The target is a predicted CoA-binding protein from Bacillaceae, or possibly one domain of it.

Target sequence: MVKHNSDQIKKLFTNTKTIAVVGLSDNPNRISYQVSRVMQSAGFKIIPVNPNIESALDEPAYATLYDIPESIEIVNVFRKSIFLKDIARATYNIGCPVLWAQQGVIDEELNCLYNDKLIVIMDTCIKLAYQQIGINRHN

Starting minibinder: DELFERIQTTLRRYEELGPDKLAAMLEKAIIIARENGDEELAQNIKEAAMMYAEINHDDEFLALIQ

Predicted starting complex, target first:
Amino acid sequence: MVKHNSDQIKKLFTNTKTIAVVGLSDNPNRISYQVSRVMQSAGFKIIPVNPNIESALDEPAYATLYDIPESIEIVNVFRKSIFLKDIARATYNIGCPVLWAQQGVIDEELNCLYNDKLIVIMDTCIKLAYQQIGINRHN
Amino acid sequence: DELFERIQTTLRRYEELGPDKLAAMLEKAIIIARENGDEELAQNIKEAAMMYAEINHDDEFLALIQ
Repeated sequence: MVKHNSDQIKKLFTNTKTIAVVGLSDNPNRISYQVSRVMQSAGFKIIPVNPNIESALDEPAYATLYDIPESIEIVNVFRKSIFLKDIARATYNIGCPVLWAQQGVIDEELNCLYNDKLIVIMDTCIKLAYQQIGINRHN
Repeated sequence: DELFERIQTTLRRYEELGPDKLAAMLEKAIIIARENGDEELAQNIKEAAMMYAEINHDDEFLALIQ
């Protein structure tokens, strides 16, 4: 298992303006919405990627990562692990440097497949990681 | 935190354990965290389980852990 130290995580967030969230729900009672709202309140731009919704968190939703018309620094994943290889490929193809999969989302082969191509973080809550490093972002 | 990491690993075993056994294991872990005065850990365990249920569209499991 590849681990990232706190300095690597701090630099990753410092370099991030925009997070694409694959599987973001438009229902405020869902954990995906609540986590993404916390990240949005911290100053990150959140782009929902979900073909089944029109918007979430006051942002228009896109059906796929390929539809996003701007650069993305993190792709955050709230989807079943079976989709993670396809999402990793899309993340790489759009030039996004970081794939970040939430708790319960893991593919044991990704670190080998994307060594030196992507920063791959899995089975980790982005909100908890952000809160633990103590960065205070307000714009 | 060793308990939280164990819980995350256990959640990967959902298909082996099934929702009822997994929910019981999570309830025990939450009780242990609260008995140790660690409400933050208890909440993190519950959030991880709810996130797993949401990602997998598992309403049965979600109902068991709420």

All structures here are computed models of target and binder together, and all binding outcomes are predictions from them, not measurements.

## Trial 1: positions 4, 47 and 51

Note on p.Phe4Tyr, p.Glu47His and p.Met51Phe: predicted binding falls sharply, and the starting binder remains the working design. The variant cannot be placed reliably on the target. In the starting binder, Phe4 rests on target Leu128, Glu47 forms a salt bridge with target Lys127, and Met51 lies among target Ile31, Phe78, Gln102 and Gln103. Histidine gives up the negative charge, and a rigid ring may not fit where methionine can bend.

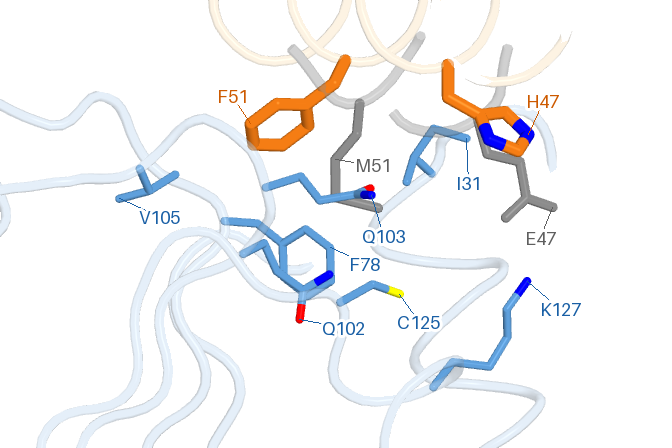
Close-up of p.Met51Phe and p.Glu47His near target Ile31, Phe78, Gln103 and Lys127, with old side chains gray, new ones orange and target residues blue. Each close-up shows one of several predicted models, with close polar atoms joined by dashes; some don't hold up in repeat predictions, and the text doesn't count them.

## Trial 2: positions 5, 51 and 62

The short version for p.Glu5Asp, p.Met51Ser and p.Leu62Tyr: no real change in predicted binding, so none is kept. Binder position 5 makes no lasting contact either way. The small Ser51 retains only target Ile31 among methionine's neighbors, while Tyr62 gains a hydrogen bond to the backbone of target Asn29. The loss and the gain may cancel.

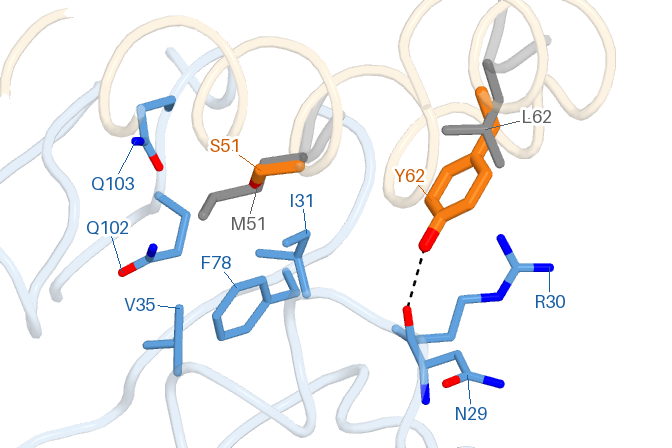
Close-up of p.Met51Ser and p.Leu62Tyr with target Asn29, Ile31, Phe78 and Gln103.

## Trial 3: positions 4 and 8

Predicted affinity for the p.Phe4Tyr and p.Gln8Met variant stays about the same, and the working design is unchanged. Binder Tyr4 meets target Leu128 as phenylalanine does, which suggests it is not the main problem in trial 1. Met8 trades glutamine's hydrogen bond to the backbone of target Asp123 for packing against target Gln103.

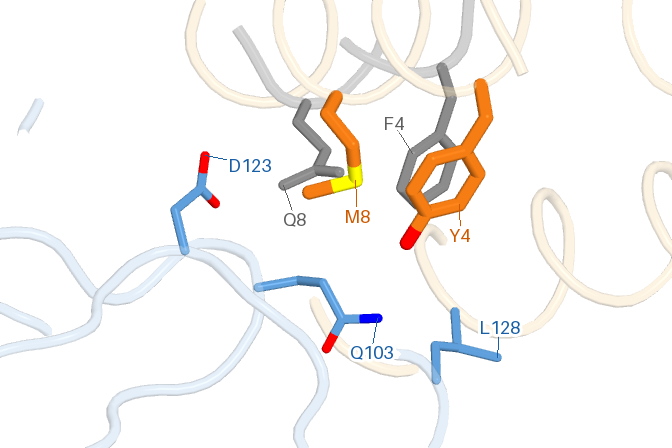
Close-up of p.Gln8Met and p.Phe4Tyr with target Gln103, Asp123 and Leu128.

## Trial 4: positions 4, 56 and 62

Together, p.Phe4Val, p.Asn56Met and p.Leu62Ala yield a binder predicted to grip the target less firmly than the working design, and they are dropped. No dependable complex emerges. Valine may be too short to reach target Leu128, and Met56 puts a nonpolar group near the charged target Lys80. Binder Leu62 has no regular target partner, so trimming it could instead disturb the binder's fold.

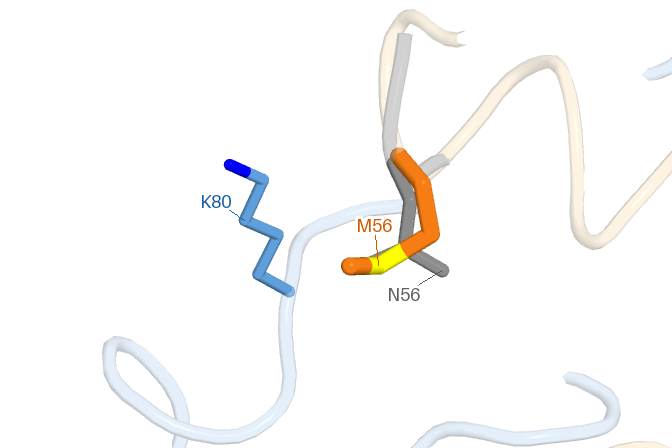
Close-up of p.Asn56Met beside target Lys80.

## Trial 5: positions 8, 56 and 62

Re: p.Gln8Met, p.Asn56Glu and p.Leu62Tyr, this variant is predicted to bind more tightly, and it becomes the working design. Binder Glu56 turns a faint contact with target Lys80 into a salt bridge. Tyr62, on helix 4, lies against target Asn29 and Arg30 and hydrogen bonds to the backbone of Asn29 and Ile31. Met8 only grazes target Gly104.

The binder also shifts. Its Asp59 pairs with target Arg30 and its Asn44 hydrogen bonds to target Gln103, while its Arg12 loses a salt bridge to target Asp123 and its Met51 and Tyr52 shed some packing. Better anchoring of helix 4 plausibly contributes, though no mutation is isolated.

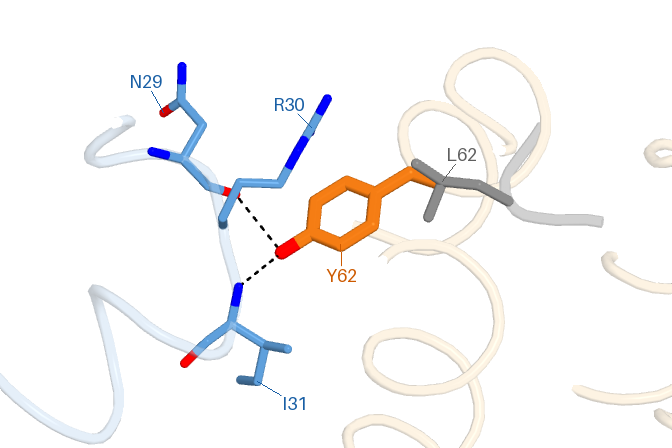
Close-up of p.Leu62Tyr with target Asn29, Arg30 and Ile31.

## Trial 6: positions 17, 50 and 51

In the model, p.Leu17Ile, p.Met50Leu and p.Met51Ser seem to enhance affinity greatly, and all are carried forward. Binder Ile17 stays clear of the target, and Leu50 preserves the nonpolar contact with target Ile31. Ser51 gives up methionine's packing but settles against target Gln103 and hydrogen bonds to its backbone.

Binder Met8 and Tyr52 now meet Gln103 too, as Asn44 and Ala48 leave it. The Arg12 salt bridge returns and the Glu56 one goes. A small side chain at 51 may let helix 3 seat better, but the same serine brings no net gain in trial 2, so its surroundings appear to matter.

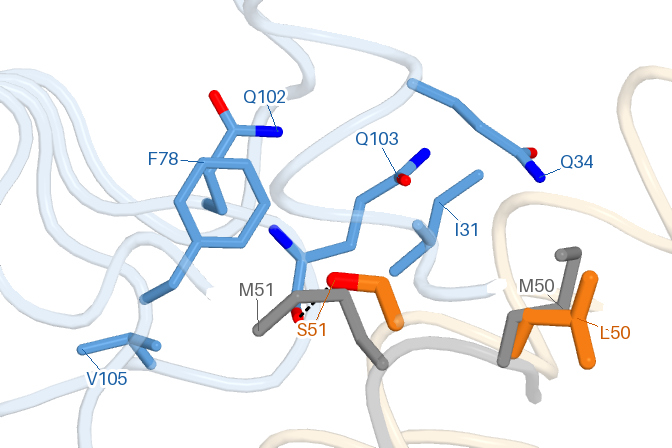
Close-up of p.Met51Ser and p.Met50Leu with target Ile31, Phe78, Gln102 and Gln103.

## Trial 7: positions 4, 54 and 62

Note on p.Phe4Glu, p.Glu54Ser and p.Tyr62Trp: computed binding drops steeply, and the mutations are discarded. The model finds no trustworthy placement. In the working design, binder Glu54 hydrogen bonds to the backbone of target Ile31 and Ser32 and to the Ser32 side chain. Serine probably cannot reach that far. Tryptophan lacks the hydroxyl of Tyr62, which bonds to the same stretch, so this patch may suffer twice. Binder Phe4 has only marginal contacts to lose.

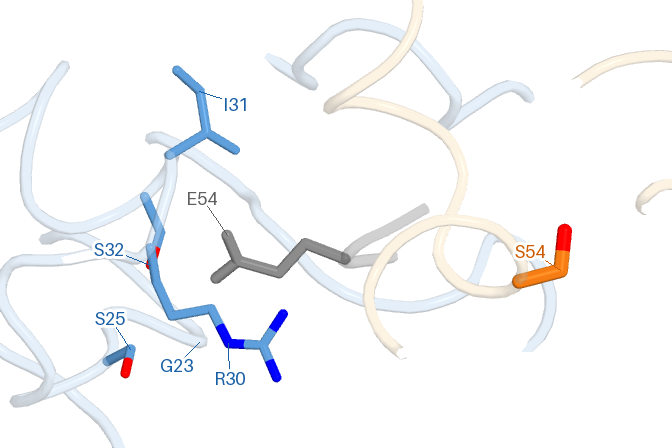
Close-up of p.Glu54Ser, overlaid on the earlier design's pose, with target Arg30, Ile31 and Ser32.

## Trial 8: positions 8, 54 and 55

The short version for p.Met8Phe, p.Glu54Gly and p.Ile55Lys: much worse binding is expected, so the working design stands. The modeled complex is too uncertain to read. Glycine removes the hydrogen-bonding side chain of binder Glu54 and tends to loosen a helix. Binder Ile55 fits against target Phe78, Arg79, Lys80 and Val105, where a lysine would face both nonpolar groups and like charges. Phe8 also adds bulk near target Gln103.

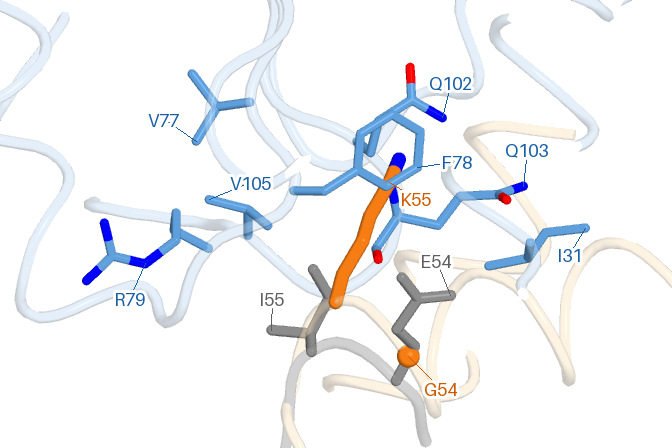
Close-up of p.Glu54Gly and p.Ile55Lys, overlaid on the earlier design's pose, with target Ile31, Phe78, Arg79 and Val105.

## Trial 9: positions 52, 56 and 59

Predicted affinity for the p.Tyr52Lys, p.Glu56Asp and p.Asp59Gln variant goes down, and it is set aside. Binder Tyr52 covers target Gln103 and Gly104 and hydrogen bonds to Asp123, whereas Lys52 holds no lasting contact. Neutral Gln59 loses the salt bridge to target Arg30, and binder Ser51 slips away from Gln103. Asp56 skims target Lys80 just as glutamate does, so the other two mutations are likelier causes.

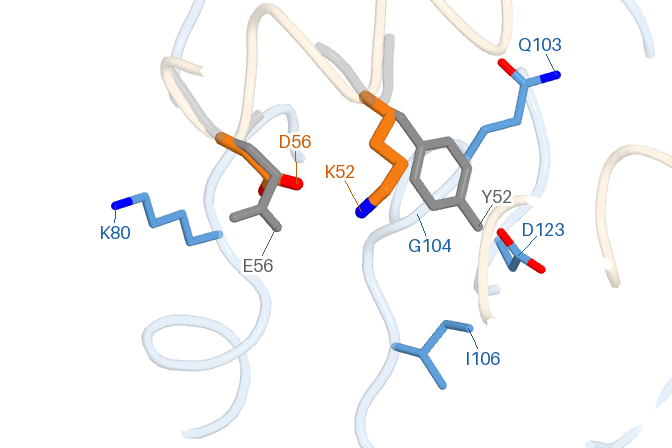
Close-up of p.Tyr52Lys and p.Glu56Asp with target Lys80, Gln103, Gly104 and Asp123.

## Trial 10: positions 12, 62 and 66

Combining p.Arg12Asn, p.Tyr62Val and p.Gln66Thr yields a binder expected to hold the target far less firmly, and none is retained. Binder Arg12 lies along target Ile106 and pairs with Asp123, which the short, neutral Asn12 hardly reaches. Val62 and Thr66 lose their backbone hydrogen bonds around target Asn29, and binder Glu54 loses its bonds to target Ser32. The shorter side chains apparently loosen separate parts of the interface at once.

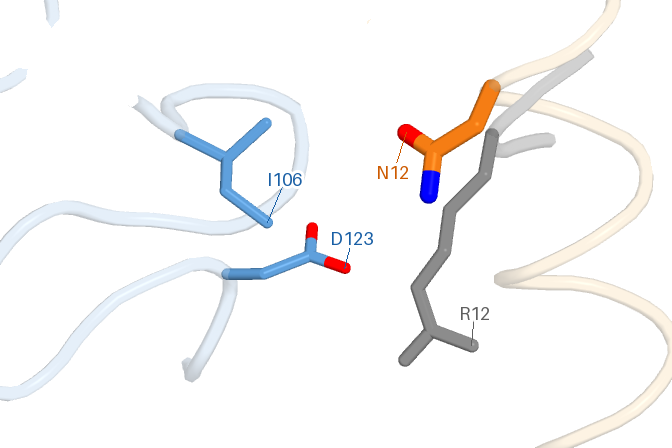
Close-up of p.Arg12Asn with target Ile106 and Asp123.

## Trial 11: positions 47, 55 and 59

Re: p.Glu47Lys, p.Ile55Leu and p.Asp59Glu, predicted binding is far looser, and the working design stays. The binder has no convincing position on the target. Charge reversal is the obvious suspect, since binder Lys47 would repel target Lys127. Still, the differently branched Leu55 may fit poorly against target Phe78 and Val105, and the longer Glu59 may misalign with target Arg30.

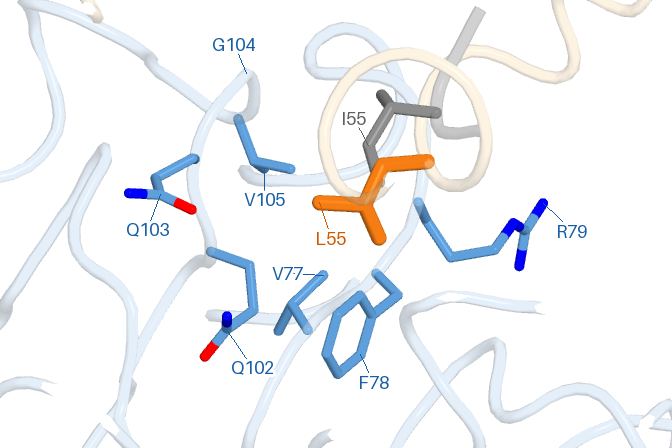
Close-up of p.Ile55Leu, overlaid on the earlier design's pose, with target Phe78, Arg79 and Val105.

## Trial 12: positions 8, 47 and 57

The set p.Met8Arg, p.Glu47Tyr and p.His57Asp seems to diminish modeled affinity severely and is dropped. Binder Arg8 gains a salt bridge with target Asp123. Tyr47 spreads over target Ile31, Val35, Cys125, Lys127 and Leu128, with a hydrogen bond replacing the salt bridge to Lys127. Asp57 loses histidine's contact with target Lys80. Meanwhile binder Ser51 and Tyr52 both leave target Gln103, suggesting that the larger side chains win their contacts by unseating helix 3.

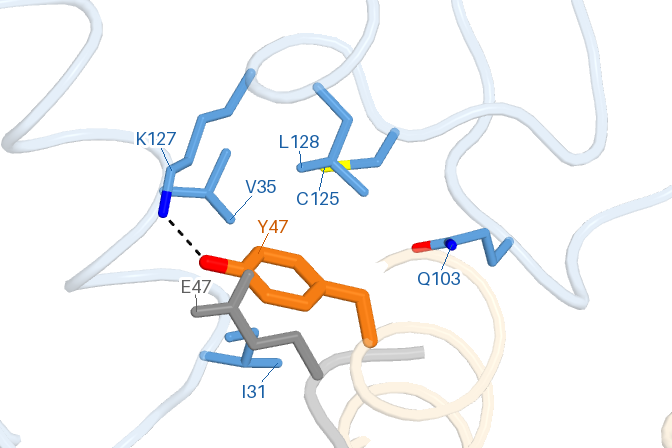
Close-up of p.Glu47Tyr with target Ile31, Val35, Cys125, Lys127 and Leu128.

## Trial 13: positions 47 and 50

Note on p.Glu47Asp and p.Leu50Phe: predicted binding goes down a long way, and neither is kept. Binder Asp47 still pairs with target Lys127, but Phe50 only brushes target Ile31. On helix 4, Asp59 and Tyr62 lose target Arg30, and Tyr62 loses its bond to the Ile31 backbone. The bulky ring may push that helix away, or the shorter acid may pull the binder out of line.

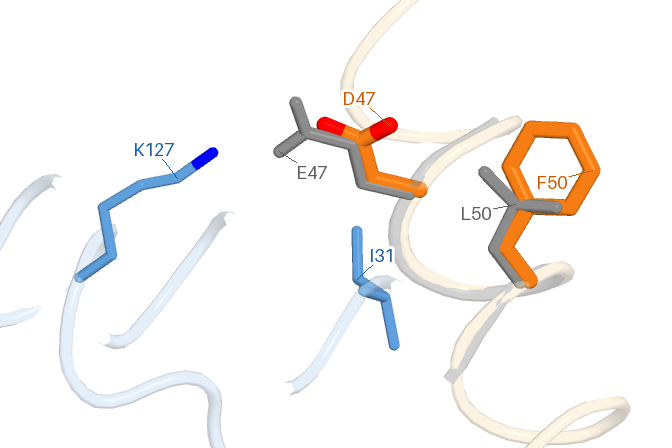
Close-up of p.Glu47Asp and p.Leu50Phe with target Ile31 and Lys127.

## Trial 14: positions 51, 54 and 59

The short version for p.Ser51Leu, p.Glu54Met and p.Asp59Glu: predicted binding is far weaker, and nothing is carried forward. No reliable binding mode appears. Binder Leu51 adds bulk and has no hydroxyl for the backbone of target Gln103. Met54 has roughly glutamate's reach but no carboxylate to bond with target Ile31 and Ser32, which hints that length alone is not enough. The effect of Glu59 again cannot be separated.

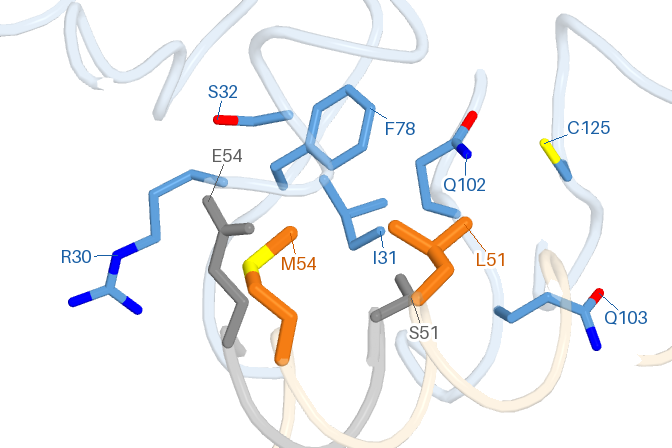
Close-up of p.Glu54Met and p.Ser51Leu with target Arg30, Ile31, Ser32 and Gln103.

## Trial 15: positions 32 and 57

Predicted affinity for the p.Ile32Thr and p.His57Gly variant goes up, making it the new working design. Binder position 32, on helix 2, has no regular target contact before or after, and Gly57 gives up histidine's contact with target Lys80. The contacts do not explain the gain. One possibility is that glycine eases the turn between helices 3 and 4.

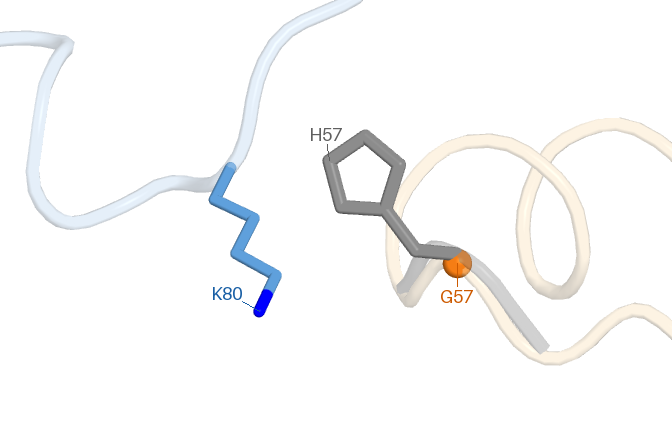
Close-up of p.His57Gly beside target Lys80.

## Trial 16: positions 4, 35 and 52

Introducing p.Phe4Tyr, p.Glu35Gln and p.Tyr52Ile yields a binder computed to grip less firmly than the working design, which stays. Binder Tyr4 remains marginal, and Gln35 does not engage the target. Ile52 still touches target Gln103 and Gly104 but cannot hydrogen bond to Asp123. Binder Ser51 trades Gln103 for target Ile31, and binder Ala48 moves onto Gln103, suggesting that helix 3 has shifted.

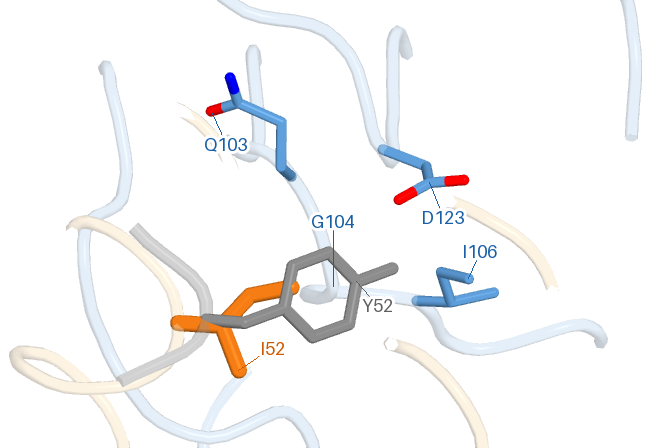
Close-up of p.Tyr52Ile with target Gln103, Gly104, Ile106 and Asp123.

## Trial 17: positions 4, 30 and 52

Re: p.Phe4Tyr, p.Ile30Met and p.Tyr52Ile, this binder is predicted to attach more loosely and is not adopted. Binder Met30 lies off the interface, and Tyr4 changes little. Again Ile52 lacks the bond to target Asp123, and Ser51 loses target Gln103. The repetition suggests that tyrosine at 52 also helps hold its neighbor in place.

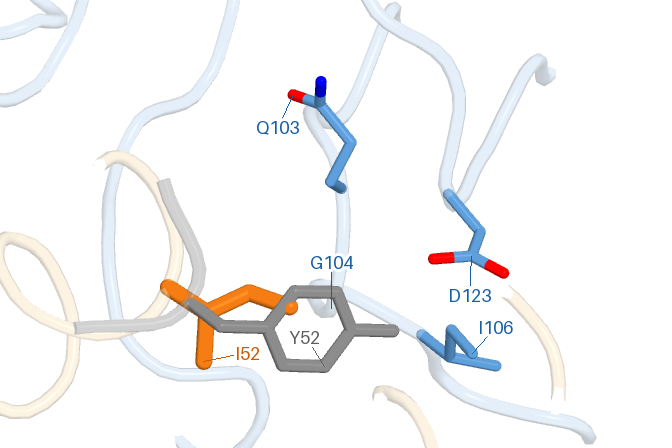
Close-up of p.Tyr52Ile among target Gln103, Gly104 and Asp123.

## Trial 18: positions 20 and 52

The pair p.Asp20Lys and p.Tyr52Ile seems to diminish predicted affinity greatly, and both are dropped. The same bonds to target Asp123 and Gln103 disappear, this time with binder Phe4 retained, which points further toward Ile52. Binder Lys20 makes no lasting target contact, so the contacts leave the larger drop unexplained. The charge reversal might unsettle helix 2.

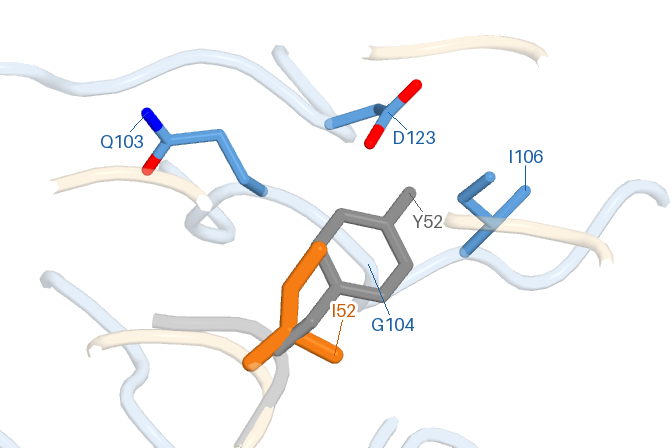
Close-up of p.Tyr52Ile near target Gln103, Gly104, Ile106 and Asp123.

## What the target wants from a binder

The best design comes from trial 15 and carries p.Gln8Met, p.Leu17Ile, p.Ile32Thr, p.Met50Leu, p.Met51Ser, p.Asn56Glu, p.His57Gly and p.Leu62Tyr. It is predicted to bind far better than the starting binder, with a confidently modeled interface.

Final sequence: DELFERIMTTLRRYEEIGPDKLAAMLEKAIITARENGDEELAQNIKEAALSYAEIEGDDEFYALIQ

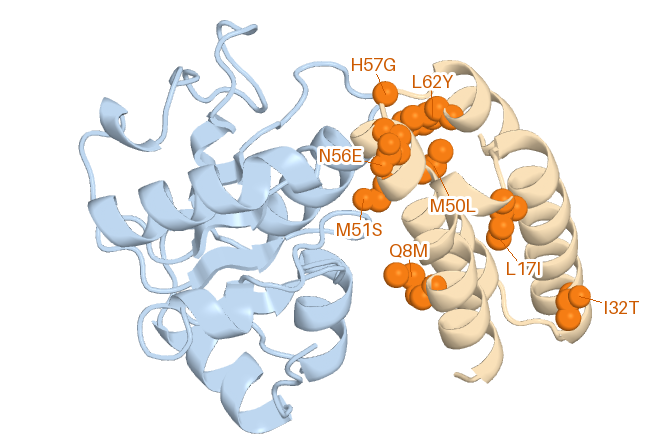
The whole final complex, with the target pale blue, the binder pale orange and side chains that differ from the start as orange spheres.

Binder helix 3 carries the center of the interface. The predictions favor Glu47 opposite target Lys127, a moderately sized nonpolar Leu50 against target Ile31, and a small, polar Ser51 at the backbone of target Gln103. They also favor Tyr52 reaching target Asp123, Glu54 hydrogen bonding to target Ile31 and Ser32, and a branched, nonpolar Ile55 against target Phe78 and Val105.

On one flank, the models favor binder Met8 against target Gln103 and a long, positive Arg12 paired with target Asp123. On the other, they favor Asp59 paired with target Arg30, with Tyr62 and Gln66 bonding to the backbone around target Asn29.

The predictions disfavor rings or positive charge at binder position 47, added bulk at 50 or 51, lysine at 55, shorter side chains at 12 and 62, and replacing Tyr52 or Glu54. Because the mutations always come in groups, these preferences are inferences. Across the trials, extra contacts do not appear to make up for disturbing the hydrogen bonds to the target's backbone at Asn29 to Ser32 and at Gln103.